# Shaping a minibinder for RNA 2',3'-cyclic phosphodiesterase

The target is an RNA 2',3'-cyclic phosphodiesterase from Pseudomonadaceae, possibly a single domain of it. Its site spans strands bearing aromatic and aliphatic side chains, bordered by loops rich in basic residues.

Target sequence: MPRLFIALELPEPVKQALLQLAEPMPGARWQSAEQLHLTLRFVGEVAAGQVEQVIAALTSLRFRDFTLTVKGMGWFGPPRRPLALWAGVSPQAPLRRLKQQLDHLLAEAGIGPDRQGYKPHITLARLHGPQPGPEDYVQRHKDLRGPCFRVEHVSLFLSDLSEQGASYRVLGRYPCVEE

Starting 65-residue binder: MSFDNFSPEEQEFLAWIIEGLRNDPPSEEEIREYAKSFARFFFGDSDASEELVEELYQFLIEARS

The two are predicted to dock like this:
């Protein structure tokens, strides 16, 4: 069954800047350029007719471009077994308005509500094993104000999880309104 | 709770956790902390009910074997 999600693709210069944040770290698997993204909405498994409804909702989406800056860094997981490093984005208000518009259009198309508690983030690395956690790394990058980028389109992704990990394919790109 | 109900990123993290559990088994208390940390990050504090945390914990406990 196809599994769909809606996300912002990052421009190549932004991806390259984020890839440069990688450093040797025990138990870390750093994201590849193909894995770097900012999720707006998970849709999930859909019937074939629902795919067309999701596409129609995205085709109807009208938003003006805005700029995001990669800002801030965090991690999560148990203190002695951290799970992830992530980068934040700012400002969040225009991003959250875009998500609200998207969620509304999806609801009109019969796609159920998203979970509450949207936390915008870009995953940088997954972590394994006991270690004192990535506090030193995060502290060294606490004032990160990374590259900025224009949000000029929203992308529909098909995802498939296999024993080799997740693979993503772009099914469509939906541009902002001009001017 | 079904694995298919998680987003692709959540599924990748769950698979990653399970791999870690098998290679370097933590205590059951640490597995519960994995469940709490996962729930807080992906579902937020207001949505990370004790019931969700317990379901994630049981899922991880069963998967470690």
């Amino acid at each position: 069954m196809p599994r769909l999600f809606i996300a912002l693709e990052l421009p190549e210069p932004v991806k390259q800047a984020l890839l440069q944040l990688a450093e040797p770290m025990p138990g870390a698997r750093w994201q590849s350029a193909e894995q770097l993204h900012l999720t707006l909405r998970f849709v999930g498994e859909v019937a074939a007719g629902q795919v067309e409804q999701v596409i129609a909702a995205l085709t109807s989406l009208r938003f003006r471009d805005f700029t995001l800056t990669v800002k801030g860094m965090g991690w999560f997981g148990p203190p002695r077994r951290p799970l992830a490093l992530w980068a934040g984005v700012s400002p969040q208000a225009p991003l959250r308005r875009l998500k609200q518009q998207l969620d509304h259009l999806l609801a009109e198309a019969g796609i159920g509500p998203d979970r509450q508690g949207y936390k915008p983030h870009i995953t940088l690395a997954r972590l394994h094993g006991p270690q004192p956690g990535p506090e030193d790394y995060v502290q060294r990058h606490k004032d990160l104000r990374g590259p900025c980028f224009r949000v000029e389109h929203v992308s529909l992704f098909l995802s498939d999880l296999s024993e080799q990990g997740a693979s993503y394919r772009v099914l469509g790109r939906y541009p902002c309104v001009e001017e | 709770m079904s694995f298919d109900n998680f987003s692709p990123e959540e599924q990748e993290f769950l698979a990653w956790i399970i791999e870690g559990l098998r290679n370097d088994p933590p205590s059951e208390e640490e597995i519960r902390e994995y469940a709490k940390s996962f729930a807080r990050f992906f579902f937020g504090d207001s949505d990370a009910s004790e019931e969700l945390v317990e379901e994630l914990y049981q899922f991880l406990i069963e998967a470690r074997s």

Every structure here, like every gain, loss or tie, is computed rather than measured. Each round mutates the template, meaning the best binder so far.

## The first helix

Q: How does p.Glu9Gln + p.Trp16Met change predicted affinity?

A: It holds about steady, so the template stays. In a shifted pose, Gln9 keeps the hydrogen bond to target His121 and trades target Thr123 for Tyr118 and the Lys119 backbone. Met16 rests against target Phe76 and Arg126, giving up tryptophan's hydrogen bonds. Gains and losses may cancel.

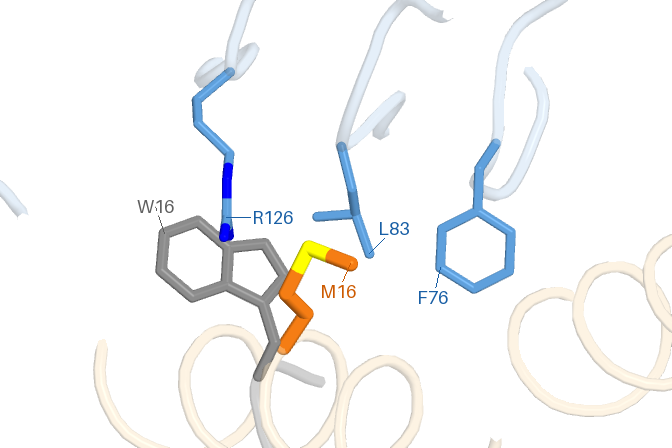
Mutation p.Trp16Met, with the old side chain overlaid in gray, the new in orange, and target Phe76, Leu83 and Arg126 in blue. Only one of the repeated predictions is pictured each time, with dashes for its possible hydrogen bonds; the discussion ignores those that don't recur across predictions.

Q: Is p.Glu10Gln + p.Trp16Met predicted to bind more strongly?

A: No, it appears comparable and is not kept. Gln10 lacks the charge that paired Glu10 with target Arg115, but the pose is too uncertain to explain the tie.

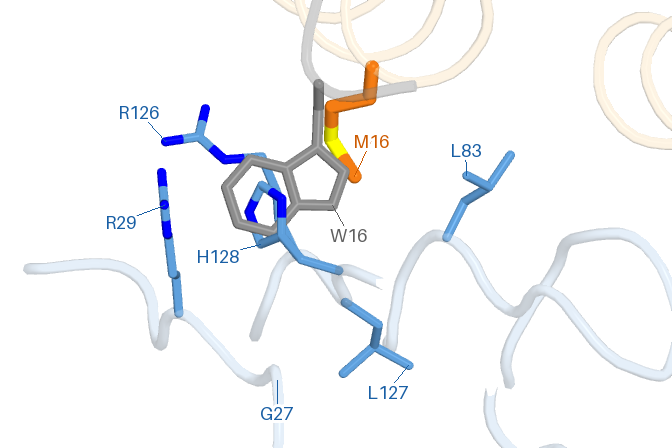
Mutation p.Trp16Met near target Arg29, Arg126 and His128.

Q: Does p.Pro8Gly + p.Glu9Gln + p.Asn23Arg weaken or strengthen predicted binding?

A: It strengthens it, and this becomes the template. The pose shifts: Gly8 exchanges proline's packing around target Phe5 and Tyr168 for a backbone hydrogen bond to target Asp114. Gln9 again reaches the target's Lys119 backbone, and Arg23 grazes target His128. Binder Ser7 and Glu10 gain target Gly117, so a closer fit to that loop may underlie the joint gain.

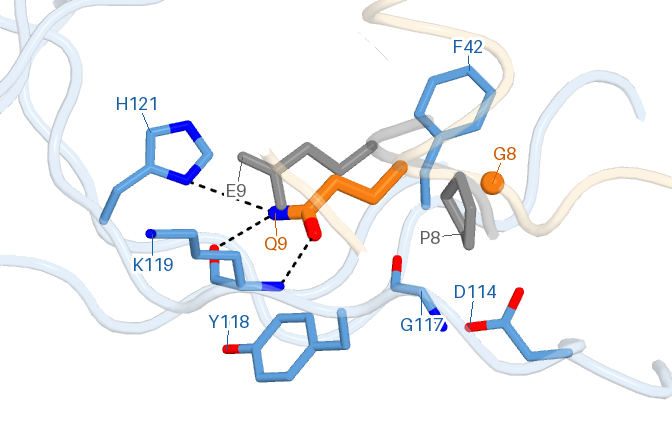
Overlay of p.Pro8Gly + p.Glu9Gln near target Asp114, Tyr118, Lys119 and His121.

## The connecting loop and second helix

Q: Does p.Asp24Asn make the modelled binder less sticky?

A: Yes, far less, and it is discarded. Asp24 forms a salt bridge with target Arg81. Asparagine has a similar shape but no charge, suggesting that the charge matters, although the variant cannot be placed reliably.

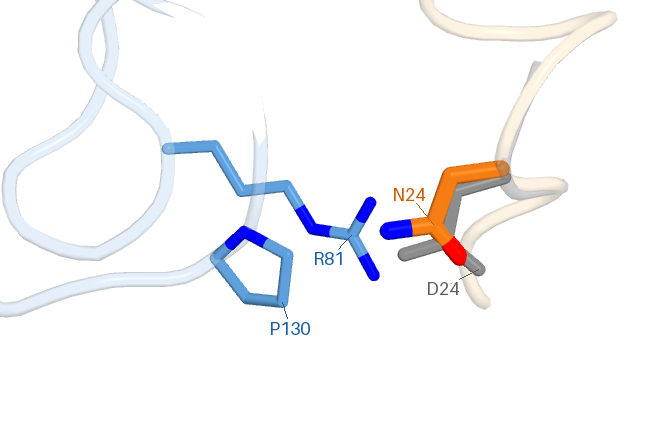
Mutation p.Asp24Asn, laid onto the template's pose, near target Arg81 and Pro130.

Q: What happens to predicted affinity with p.Tyr34Asp?

A: It falls sharply, so Tyr34 stays. Its ring lies against target Pro78, Arg81 and Leu83. No dependable pose emerges for aspartate, which is probably too short and polar to cover that surface.

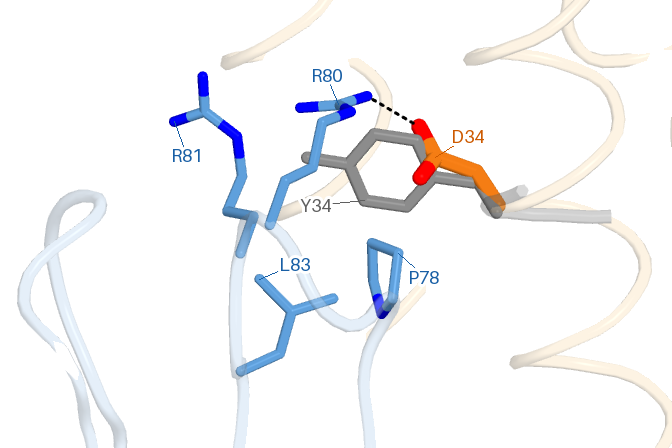
Mutation p.Tyr34Asp near target Pro78, Arg81 and Leu83.

Q: Is p.Phe43Tyr expected to bind more strongly?

A: Yes, and it joins the template. The ring moves from target Gln116 to Gly117, while binder Phe42 gains packing against target Tyr118. The added hydroxyl may suit the exposed backbone of this loop.

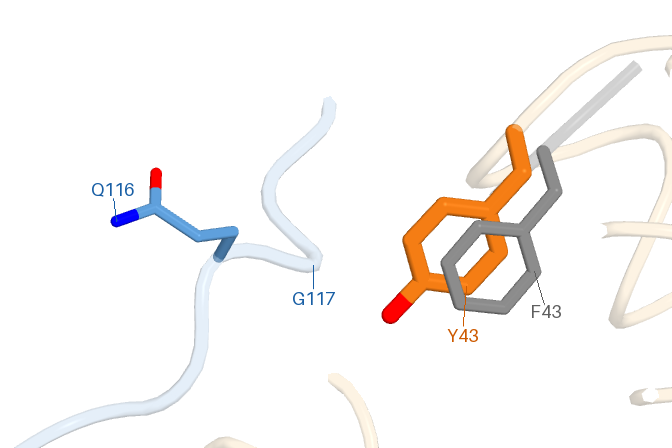
Mutation p.Phe43Tyr near target Gln116 and Gly117.

## The hydrophobic patch and its edges

Q: Does p.Phe13His + p.Trp16Met + p.Leu56Val weaken or strengthen modelled binding?

A: It strengthens it, and all three carry forward. His13 keeps target Phe76 but leaves His121. Where tryptophan touched only target Arg126, flexible Met16 also covers Phe76 and Leu83, and binder Ile17 gains target Leu83. Val56 makes no lasting contact. Since Met16 appeared in two earlier ties, any benefit from it probably depends on context.

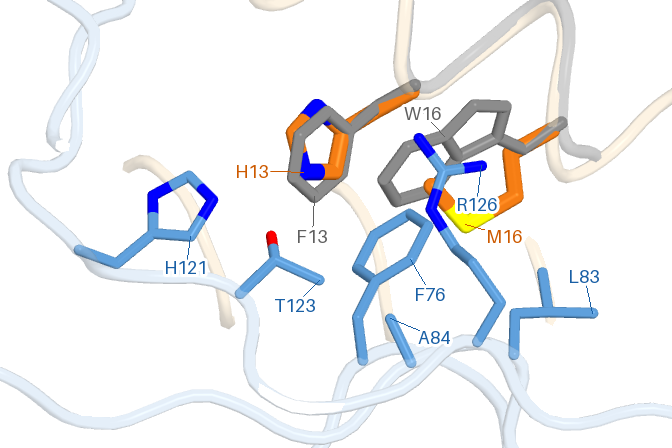
Mutations p.Phe13His + p.Trp16Met near target Phe76, Leu83 and Arg126.

Q: With p.Gln9Asn + p.Ile17Glu, is the binder predicted to be less sticky?

A: Yes, much less; the template stands. The pose is unresolved, but shorter Asn9 may miss the target's Lys119 backbone, and Glu17 would put charge against hydrophobic target Phe76 and Leu83.

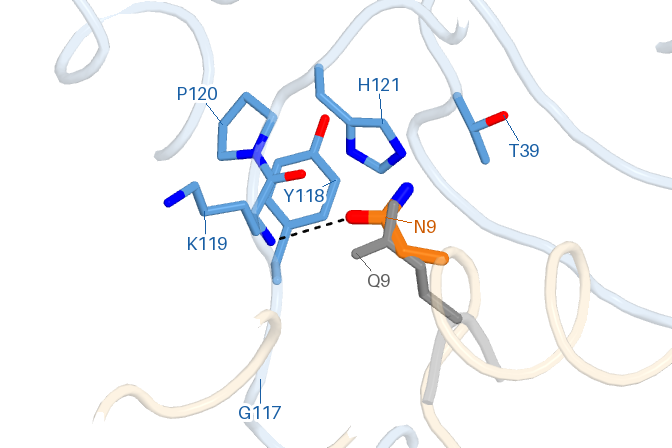
Mutation p.Gln9Asn near target Tyr118, Lys119 and His121.

Q: How does predicted affinity respond to p.Asn5Tyr + p.Phe6Lys + p.Glu33Trp?

A: It drops steeply, and none is kept. Positions 5 and 6 lose faint contact with target Arg115, and binder Ser7 stops packing against target Gly117. Trp33 meets target Pro78 as glutamate did. These small changes do not fully explain the loss.

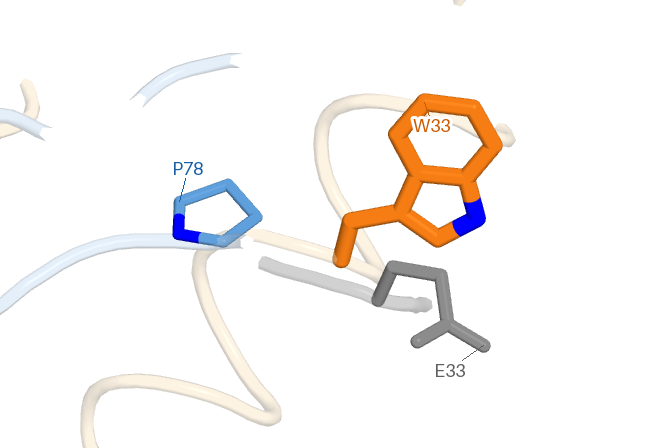
Mutation p.Glu33Trp beside target Pro78.

Q: Is p.Glu10Arg + p.Glu12Thr + p.Ile17Leu predicted to bind more tightly?

A: No, it appears far weaker and is dropped. Its placement is uncertain. Thr12 cannot replace glutamate's salt bridge to target Arg3, Arg10 adds positive charge near a basic loop, and Leu17 reshapes a hydrophobic contact. Any could contribute.

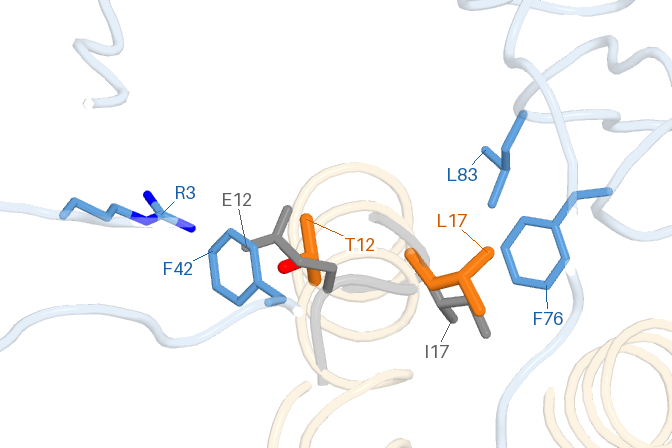
Mutations p.Glu12Thr + p.Ile17Leu, laid onto the template's pose, near target Arg3, Phe42, Phe76 and Leu83.

Q: Does p.Glu10Lys + p.Asp24Pro weaken or strengthen computed binding?

A: It weakens it greatly, leaving the template unchanged. There is no trustworthy pose, but proline, like asparagine earlier, removes the charge facing target Arg81. Reversing the charge beside target Gly117 may also cost something.

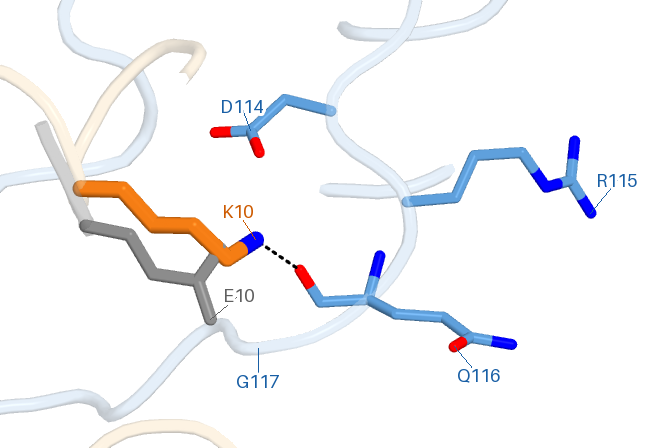
Mutation p.Glu10Lys near target Asp114, Arg115 and Gly117.

## The second helix and neighbouring contacts

Q: Does p.Glu30Ala + p.Ser37Gly + p.Tyr43Trp loosen the predicted grip?

A: Yes, severely, so the template stays. Tyr43 now hydrogen-bonds to the target's Gly117 backbone, which tryptophan may not reproduce. Glycine could destabilize the helix beside target Gly77 and Pro78, and Ala30 removes an acid near target Arg81. Without a reliable pose, these remain possibilities.

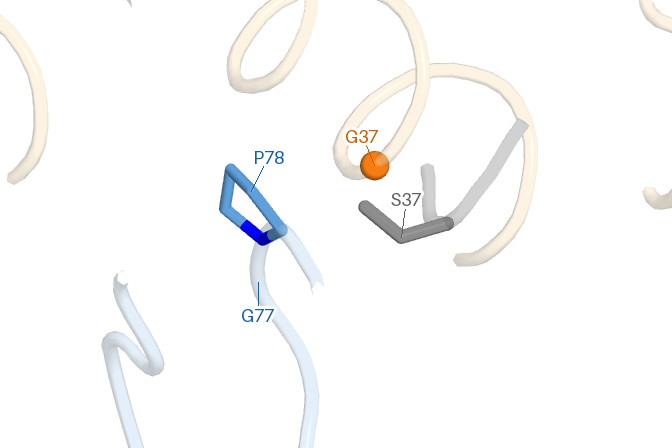
Mutation p.Ser37Gly near target Gly77 and Pro78.

Q: What does p.Phe6His + p.Ser37Ala + p.Phe38Tyr do to predicted affinity?

A: It falls a long way, and the set is discarded. Binder Phe6 and Phe38 only brush target Arg115 and Phe76, respectively, and the variant's pose is unclear, so the contacts do not explain the loss.

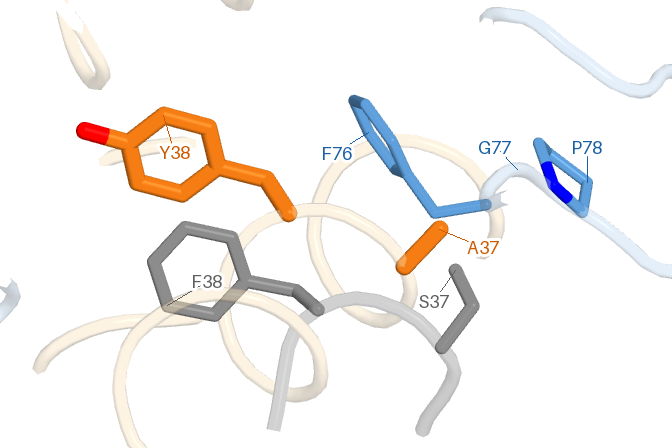
Mutations p.Ser37Ala + p.Phe38Tyr near target Phe76, Gly77 and Pro78.

Q: Is p.Met16Trp + p.Arg23Leu + p.Tyr43His expected to bind more strongly?

A: No, it appears much weaker and is not adopted. Trp16 exchanges target Phe76 and Leu83 for Ala84. Leu23 loses arginine's hydrogen bond to target His128, and His43 loses tyrosine's to target Gly117. A new salt bridge from binder Glu19 to target Arg126 apparently cannot compensate.

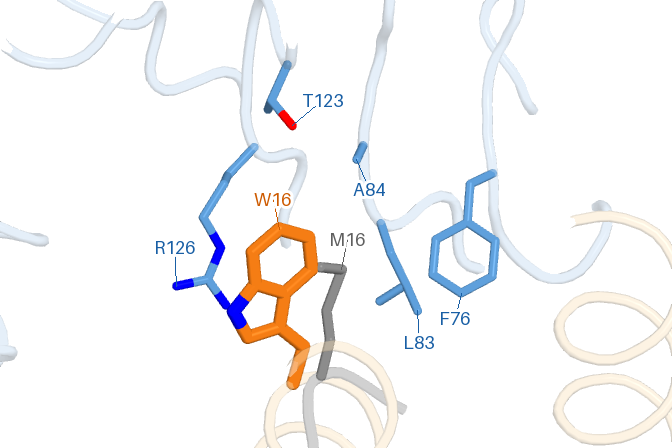
Mutation p.Met16Trp near target Phe76, Leu83, Ala84 and Arg126.

Q: Does p.Ser37Asn + p.Phe41Trp weaken or strengthen predicted binding?

A: It weakens it sharply; neither is kept. Phe41 nestles among target Phe76, Trp86, Lys119 and His121, and Ser37 lies against target Gly77 and Pro78. Both replacements are larger and may crowd these spots, though the pose is uncertain.

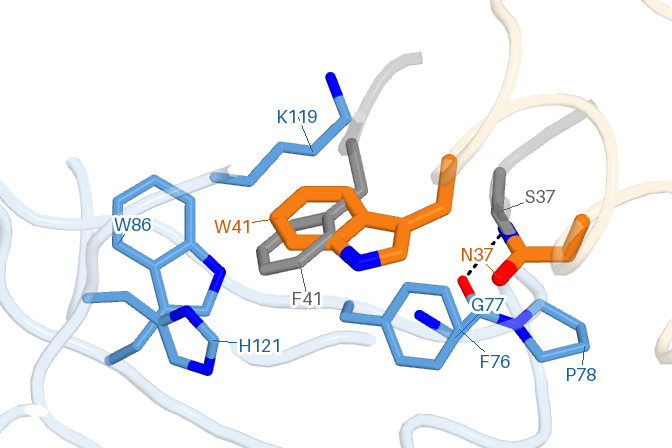
Mutations p.Ser37Asn + p.Phe41Trp near target Phe76, Gly77, Trp86 and His121.

Q: With p.Ala15Lys + p.Ser37Ala, does the modelled binder become less sticky?

A: No, it is predicted to be stickier and becomes the template. Ala37 keeps serine's contacts with target Gly77 and Pro78 while being less polar and more helix-friendly. Lys15 approaches target Arg3, a like-charge pairing that offers no obvious benefit. Alanine is the likelier contributor, but it is never tested alone and also belonged to an earlier losing set.

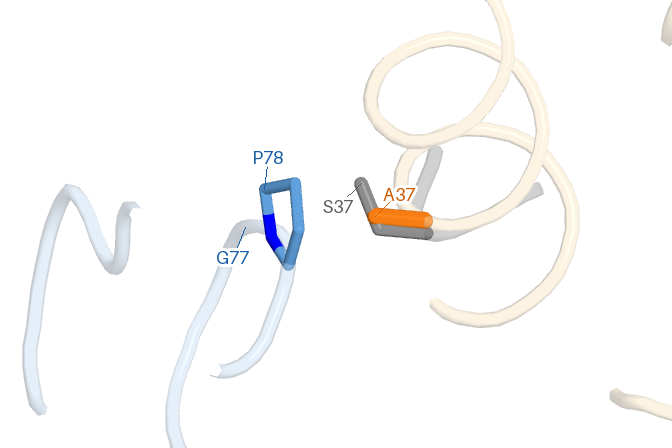
Mutation p.Ser37Ala near target Gly77 and Pro78.

Q: How does p.Arg23Tyr + p.Glu30Arg + p.Phe41Asp change predicted affinity?

A: It plunges, and the template stands. No clear pose emerges. Asp41 would bring charge into a largely aromatic pocket, Arg30 could repel target Arg81 where glutamate forms a salt bridge, and Tyr23 may forfeit the hydrogen bond to target His128.

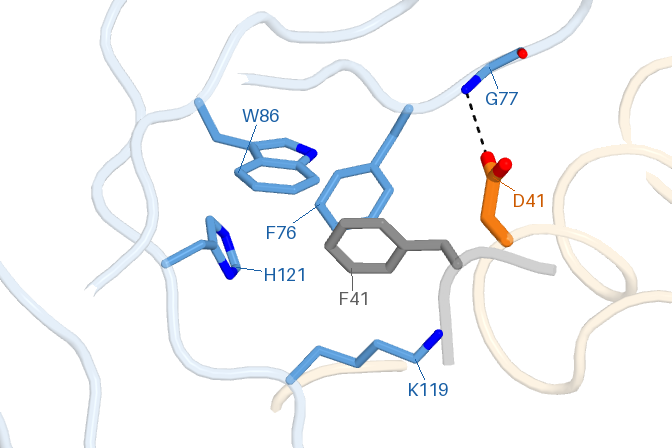
Mutation p.Phe41Asp near target Phe76, Trp86, Lys119 and His121.

Q: Is p.Asp4Asn + p.Phe6Val + p.Phe42Tyr predicted to bind more strongly?

A: No, it appears far weaker and is set aside. Binder Asp4 and Phe6 meet target Arg115, while binder Phe42 lies against target Gly117 and Tyr118. The mutations may disturb the fit along this loop, but an unresolved pose leaves the cause open.

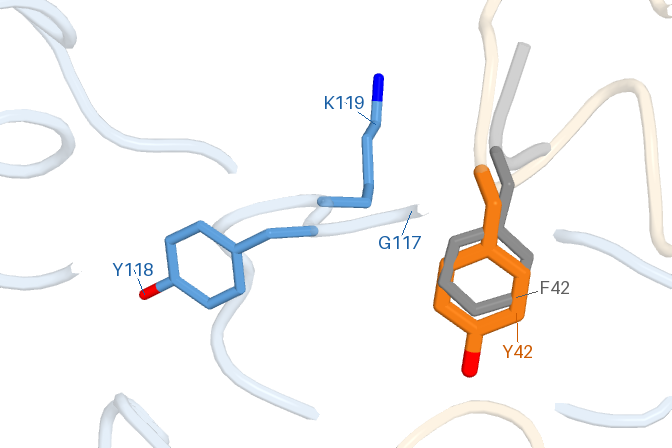
Mutation p.Phe42Tyr near target Gly117, Tyr118 and Lys119.

## The whole interface

The best design carries p.Pro8Gly + p.Glu9Gln + p.Phe13His + p.Ala15Lys + p.Trp16Met + p.Asn23Arg + p.Ser37Ala + p.Phe43Tyr + p.Leu56Val. It is predicted to bind far better than the start, with a confidently modelled interface.

Final sequence: MSFDNFSGQEQEHLKMIIEGLRRDPPSEEEIREYAKAFARFFYGDSDASEELVEEVYQFLIEARS

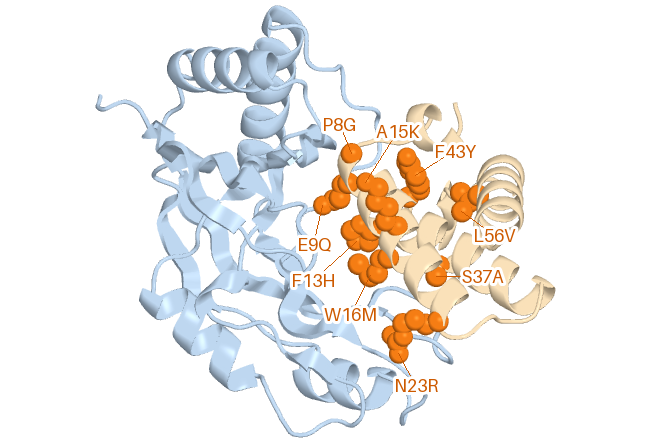
The final complex, with the target pale blue, the binder pale orange and mutated side chains as orange spheres.

The predictions favor a hydrophobic centre: binder Met16 and Ile17 over target Phe76 and Leu83, binder Phe41 beside target Trp86, and binder Tyr34 and small Ala37 against target Pro78.

Around it, they favor acids facing arginines: binder Asp24 and Glu30 at target Arg81, and binder Glu12 at target Arg3. Binder Gly8, Gln9 and Tyr43 hydrogen-bond to the target's Asp114–Lys119 loop, and binder Arg23 to target His128.

Single mutations support Asp24, Tyr34 and Tyr43; the other preferences are inferred from combinations. The predictions argue most clearly against neutralizing binder position 24 or exchanging the ring at 34 for a small acid. More tentatively, they disfavor charge at 17 or 41, positive charge at 10 or 30, and extra bulk at 37 or 41.